User: The target is the SMI1/KNR4 family protein SUKH-1 from Micromonosporaceae.

Target sequence: MEIAGRIAEWLSTGPHLFGEPGLSEAELRRAEETFGLAFPPLLREVLALVHPMPRQITPQPGIYQAPSQVPDWRLRDVERTQTLIGIPPDGVLYDVEENDFWWNAWGPRPETIPERLTVATRELARVPGLIPLFGHLRVAASDDSPVFSLIQTRVSLYAVTLADLGDDETRRAAVQSATWPVGTVPFWSELCAYANHRDTGSPLGRLGSGGF

Starting minibinder: VDIDADINSMDMDEQLDYLIELLELIYKKRGEEMSEETKELVRKEFQKSDPSHLKFFIKVQRKYAKQ

Structure prediction before any mutation:
């Protein structure tokens, strides 16, 4: 498949990653069962072609952190992959506690930090999980999902969909021309819209308050 | 490394040193050694980072290290 092959090549030829042989069908199913997630069909095709792994040395700032933020879907470090999956909700909770973040759909903001964290944790347990790609990049369980880049509540749109990965000019053009909110991933698409409009006077900038 | 250290009592350089020690522990847990080049890259990355992000990243690594 041309799209999956382009993405697989992109993932395996960068200076920060190397490509292991792709995952078998059994390995893909085991990863999905272990983490309670479903790979989008296109991502599943990509992972069957190549399994990206980090190079030990990470020369480029901002994409790789130590330990690398590349999930190991062969389950050689289940706890690390669980940690990577948890980063987006943990980052939102961190901003509730430390950066005055509040999401208006959660109702009135409680007076105390512990009560805020209780409400936010309950609400975040109901949103879809995001699947780590590498670095700050995440995607929901659909080929229609945007690719989000998340640093706490600073959420940017990296790509409108998975299909744009590996073609940087097409990706950037699609992002630049997108109509907001981009995608329909519960909570995350609106958070991305909020983060990109919070200083603009747009109604999207009023979906919440505070944050990173 | 003191996995329960109070990072709020540390300045940025102390937090960076603590992060490096924590990552060394995580590397050793995986049967690897963290190279001096990798330590330098991590330090440079977070020296330019927002202090709030450095604290968040430390908390993530501590959660992982305790597992």
């Amino acid at each position: 498949m041309e799209i999956a092959g382009r993405i697989a090549e992109w993932l395996s030829t960068g200076p920060h990653l190397f490509g292991e042989p792709g995952l078998s069908e059994a390995e893909l199913r085991r990863a999905e069962e272990t983490f309670g997630l479903a790979f989008p069909p296109l991502l599943r095709e990509v992972l069957a072609l190549v399994h990206p792994m980090p190079r030990q040395i990470t020369p480029q700032p901002g994409i790789y952190q130590a330990p690398s933020q590349v999930p190991d879907w062969r389950l050689r470090d289940v706890e690390r992959t669980q940690t990577l999956i948890g980063i987006p909700p943990d980052g939102v909770l961190y901003d509730v506690e430390e950066n005055d973040f509040w999401w208006n759909a959660w109702g009135p903001r409680p007076e105390t930090i512990p009560e805020r964290l209780t409400v936010a944790t309950r609400e975040l347990a109901r949103v879809p999980g995001l699947i780590p790609l590498f670095g700050h990049l995440r995607v929901a369980a659909s080929d229609d999902s945007p690719v989000f880049s998340l640093i706490q509540t600073r959420v940017s749109l990296y790509a409108v969909t998975l299909a744009d990965l590996g073609d940087d000019e097409t990706r950037r053009a699609a992002v630049q021309s997108a109509t907001w909110p981009v995608g329909t991933v519960p909570f995350w698409s609106e958070l991305c819209a909020y983060a990109n409009h919070r200083d603009t006077g747009s109604p999207l900038g009023r979906l919440g308050s505070g944050g990173f | 490394v003191d996995i329960d250290a109070d990072i709020n009592s540390m300045d940025m350089d102390e937090q960076l040193d603590y992060l490096i020690e924590l990552l060394e522990l995580i590397y050793k847990k995986r049967g690897e050694e963290m190279s001096e080049e990798t330590k330098e890259l991590v330090r440079k990355e977070f020296q330019k980072s927002d202090p709030s992000h450095l604290k968040f990243f430390i908390k993530v690594q501590r959660k992982y290290a305790k597992q």

Reply: Every structure and effect here comes from comparing computed models, not from measurement.

User: In the first round, do the binder mutations Glu45Arg and Tyr64His compromise recognition of the target?

Reply: Yes, predicted recognition is severely compromised. In the starting design, Glu45 in helix 2 hydrogen-bonds to the target's Gly62 backbone, while Tyr64 in helix 3 hydrogen-bonds to the target's Asp77 and packs against Glu79 and Arg80. The variant has no reliable placement, so its contacts are unknown. The starting design remains the template.

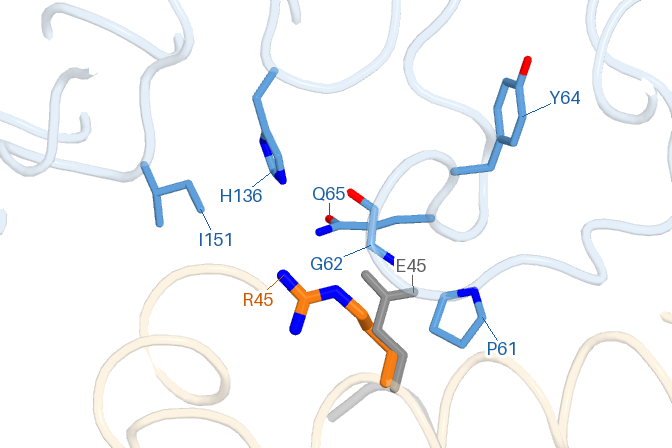
Glu45Arg, overlaid on the earlier pose near target Gly62 and Tyr64, with the old side chain gray, the new one orange and target residues blue. Each close-up shows one of several predicted models, with close polar atoms joined by dashes; some don't hold up in repeat predictions, and the text doesn't count them.

User: Do Phe46Leu and Tyr64Ala make this a better binder?

Reply: No, a worse one in the prediction. Leu46 and Glu45 gain contact with the target's Tyr64, but Ala64 only grazes the target's Arg80. Losing the ring's packing plausibly outweighs those gains.

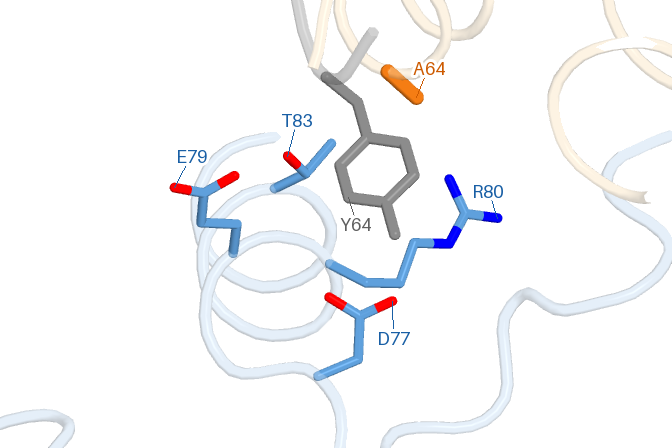
Tyr64Ala beside target Asp77, Glu79 and Arg80.

User: Are Tyr27Phe, Leu41Phe and Lys59Met likely to harm binding?

Reply: Yes, they are predicted to be very harmful. The original residues, one in each helix, rest on the target's Pro67, Pro59 and Tyr94, respectively. No convincing complex emerges, and the three effects cannot be separated.

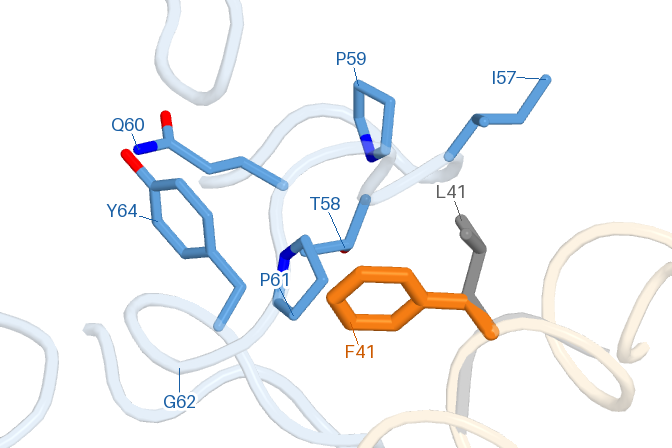
Leu41Phe, overlaid on the earlier pose near target Pro59 and Pro61.

User: Do Glu32Leu and Tyr64Phe compromise recognition?

Reply: No, predicted recognition improves greatly, and this becomes the template. Loop residue Glu32 has no stable target contact, whereas leucine packs against the target's Pro67. Phe64 gives up the hydrogen bond to the target's Asp77 and lies against Ser68, Arg80, Thr83 and Leu84. Both mutations seem to bring nonpolar surfaces together, and either may drive the gain.

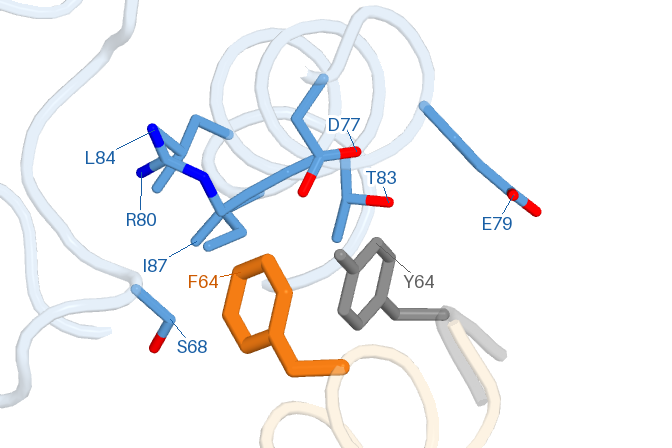
Tyr64Phe among target Ser68, Arg80, Thr83 and Leu84.

User: Do Arg30Gln and Asp50Glu make it a better binder?

Reply: Yes, the prediction says they do, and both join the template. Arg30 in helix 1 forms a salt bridge with the target's Asp77 but sits near its positive Arg80. Neutral glutamine packs on the target's Pro67 instead, presumably relieving repulsion. The longer Glu50 keeps its contact with the target's Phe212 and reaches Arg154 for a salt bridge. Binder Leu32 and Phe64 also gain packing, though Ser52 loses some contacts.

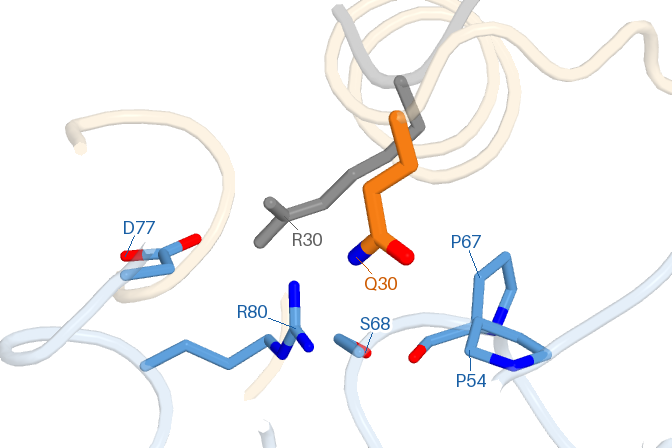
Arg30Gln near target Pro67, Asp77 and Arg80.

User: Are Leu41Phe and Glu50Val likely to be harmful?

Reply: Yes, severely so in the model, which finds no dependable binding arrangement. Valine cannot form Glu50's salt bridge, and phenylalanine may be too bulky where Leu41 meets the target's Pro59 and Tyr64. Leu41Phe also appears in round three, but neither round isolates it.

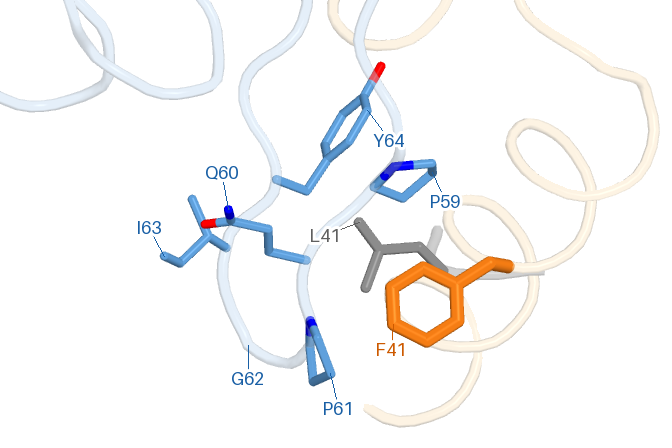
Leu41Phe, overlaid on the earlier pose near target Pro59 and Tyr64.

User: Do Thr38Gln and Phe46Trp compromise recognition?

Reply: No, predicted recognition is essentially unaffected. In helix 2, Thr38 only skims the target, while glutamine hydrogen-bonds to the target's Ile57 backbone and packs on Pro59. Trp46 loses phenylalanine's faint contact with the target's Tyr64, and binder His53 loses a hydrogen bond to the target's Gln152. Gains and losses may cancel, and the template stays.

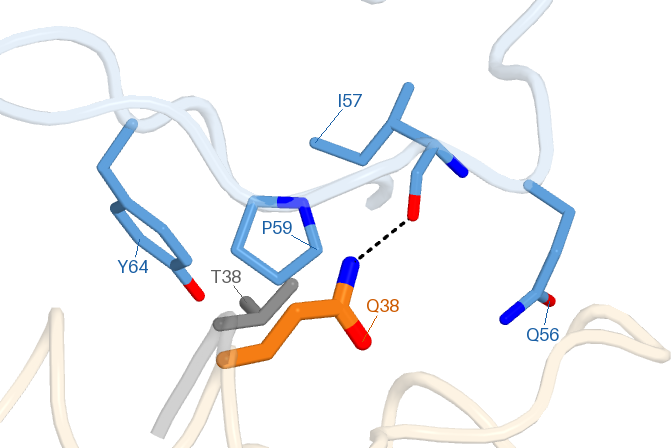
Thr38Gln beside target Ile57 and Pro59.

User: Do Leu32Gln, Leu41Lys and Ser52Tyr make it a better binder?

Reply: No, it is predicted to be worse. Leu32 packs against the target's Arg55, Gln56 and Pro67, and Leu41 against Pro59 and Tyr64, but their polar replacements hardly reach the target. In helix 3, Tyr52 rests on the target's Asn99 without serine's hydrogen bonds to that residue and Tyr94. Any of these losses could contribute.

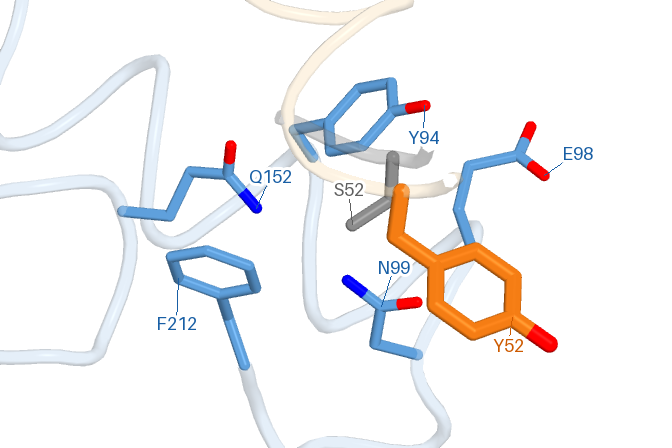
Ser52Tyr near target Tyr94 and Asn99.

User: Are Glu33Ile and Phe64Tyr likely to hurt binding?

Reply: Yes, the prediction is that they hurt. Loop residue 33 keeps its hydrogen bond to the target's Gln56, which uses the binder's backbone. Binder Tyr64, however, loses phenylalanine's packing on the target's Leu84 and Ile87, suggesting that a hydroxyl suits this nonpolar patch poorly.

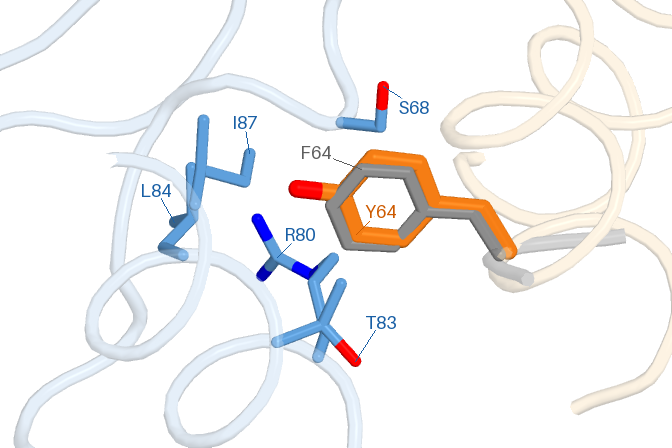
Phe64Tyr near target Thr83, Leu84 and Ile87.

User: Do Gln30Glu, Leu32Asn and Lys55Trp compromise recognition?

Reply: Yes, predicted recognition drops sharply, with no trustworthy model of the complex. Gln30 and Leu32 both pack on the target's Pro67 in the template, so adding charge and polarity there may be costly. The bulky tryptophan, replacing a lysine that just brushes the target's Tyr94, could also matter.

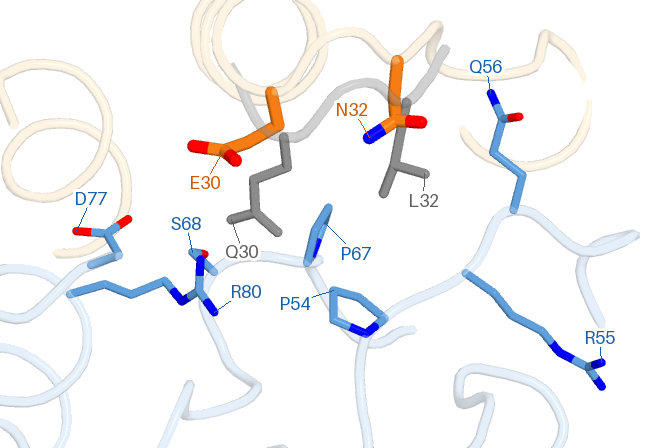
Gln30Glu and Leu32Asn, overlaid on the earlier pose near target Arg55, Gln56 and Pro67.

User: Do Gln30Arg and Ser52Tyr make it a better binder?

Reply: No, a much worse one by prediction. Arg30 still packs on the target's Pro67 but brings positive charge back beside Arg80. Tyr52 trades serine's hydrogen bonds for contact with the target's Phe212, and binder Leu32, Phe64 and Gln67 also lose contacts. Repulsion and lost hydrogen bonds may both be responsible.

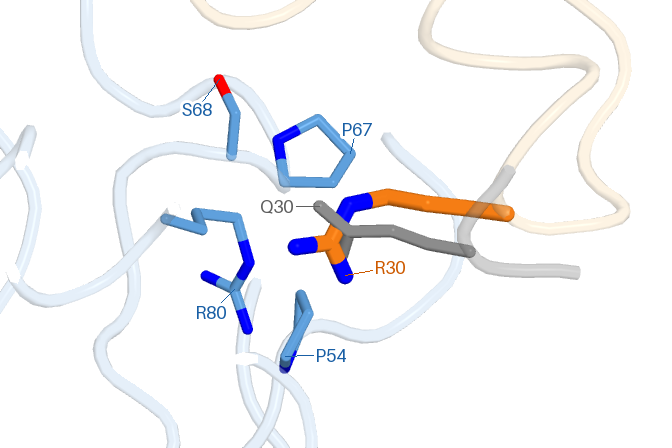
Gln30Arg beside target Pro67 and Arg80.

User: Are Glu45Gln and Phe64Tyr likely to be harmful?

Reply: Yes, they are expected to weaken binding. Gln45 shifts its hydrogen bond from the target's Gly62 backbone to that of the target's Tyr64, and packs there too. Tyrosine at binder position 64 again loses the target's Leu84 and Ile87. That repeat makes the hydroxyl a suspect, although it is never tested alone.

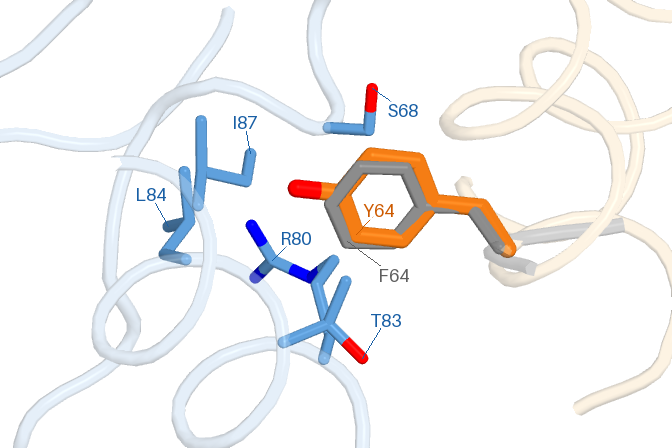
Phe64Tyr among target Arg80, Thr83, Leu84 and Ile87.

User: Do Ile26Val, Thr38Gln and Phe46Trp compromise recognition?

Reply: No, predicted recognition improves, and all three enter the template. The last two are neutral together in round seven, so Ile26Val in helix 1 appears to make the difference, at least in their company. Its own contact doesn't explain why, since both side chains pack on the target's Ser68. Gln38 rests on the target's Pro59, and Trp46 remains marginal. Binder Gln30 and Leu41 gain packing on the target's Arg80 and Pro61, respectively, perhaps through a small shift in fit.

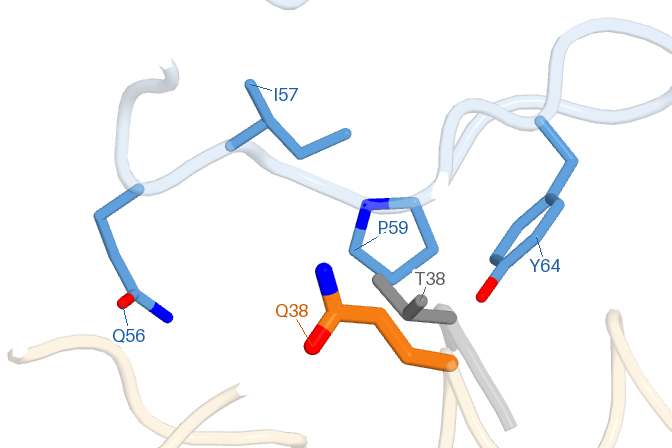
Thr38Gln near target Ile57, Pro59 and Tyr64.

User: Do Tyr27Val and Phe64Gln make it a better binder?

Reply: No, the model rates it worse. Val27 keeps tyrosine's contact with the target's Pro67. Gln64 retains the target's Arg80 and Thr83 but loses Ser68, Leu84 and Ile87, consistent with this site preferring a nonpolar ring.

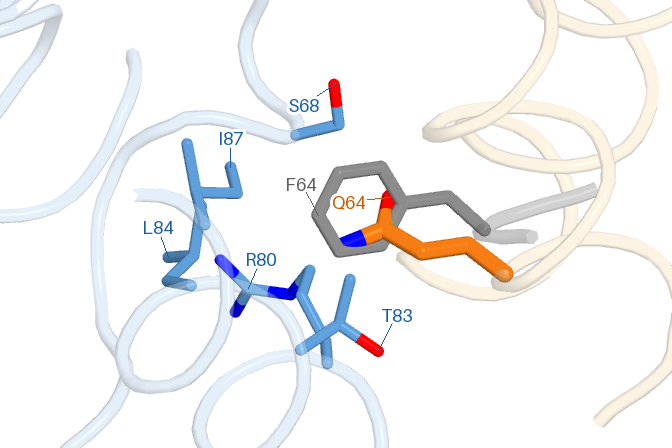
Phe64Gln near target Arg80, Thr83 and Leu84.

User: Are Leu41Val, Glu45Ile and Glu50Asp likely to be harmful?

Reply: No, they are predicted to be about neutral, and the template stays. Val41 only skims the target loop that leucine packs against, and Asp50 keeps the target's Phe212 but loses the Arg154 salt bridge. Ile45 exchanges a hydrogen bond for packing on the target's Gly62, Ile63 and Tyr64, while binder Gln30 and Ser52 gain hydrogen bonds. These gains may offset the losses.

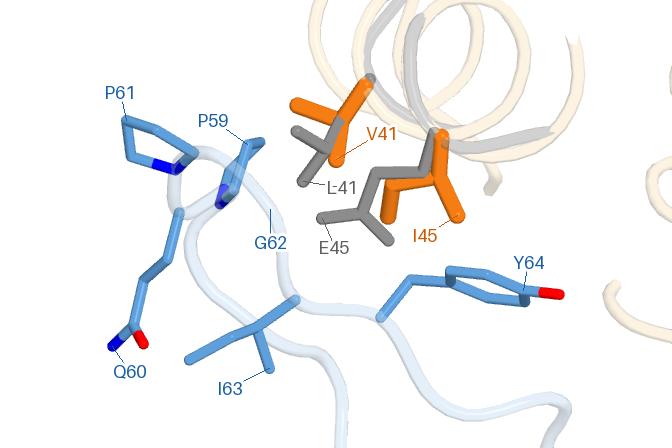
Leu41Val and Glu45Ile along the target loop from Pro59 to Tyr64.

User: Which design is best overall?

Reply: The round thirteen template is predicted to bind far better than the start, with a confidently modelled interface. It carries Ile26Val, Arg30Gln, Glu32Leu, Thr38Gln, Phe46Trp, Asp50Glu and Tyr64Phe.

Final sequence: VDIDADINSMDMDEQLDYLIELLELVYKKQGLEMSEEQKELVRKEWQKSEPSHLKFFIKVQRKFAKQ

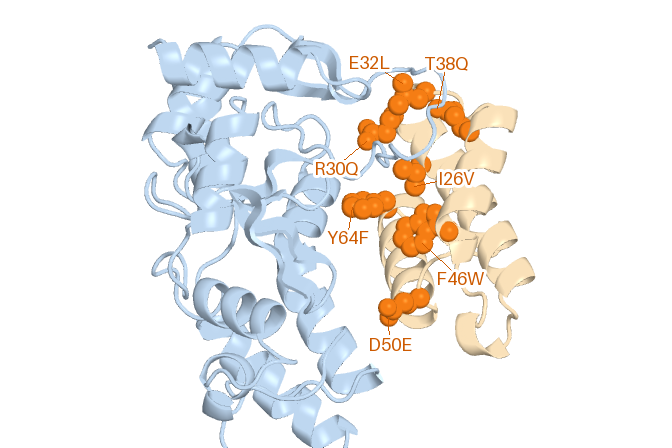
The final complex, with the target pale blue, the binder pale orange and side chains that differ from the start as orange spheres.

User: What does this target want from a binder?

Reply: The predictions favor nonpolar packing in two regions. One is the target's helical face, where binder Phe64 reaches Leu84 and Ile87, alongside the unvaried Phe56 and Val60. The other is its proline-rich loop, with binder Leu32 on Pro67 and Leu41 on Pro59 and Pro61. Nearby, they favor valine at binder position 26 and neutral glutamine at 30.

Among polar contacts, they favor a small serine at binder position 52, hydrogen-bonded to the target's Tyr94 and Asn99, and an acidic residue at 50. The salt bridge from Glu50 and the hydrogen bond from Glu45 both appear replaceable when other contacts compensate.

The predictions argue against small or polar replacements for binder Phe64, even tyrosine, and against polar residues at 32, charge at 30, phenylalanine or lysine at 41, and tyrosine at 52. Because every round combines mutations, these preferences remain inferences.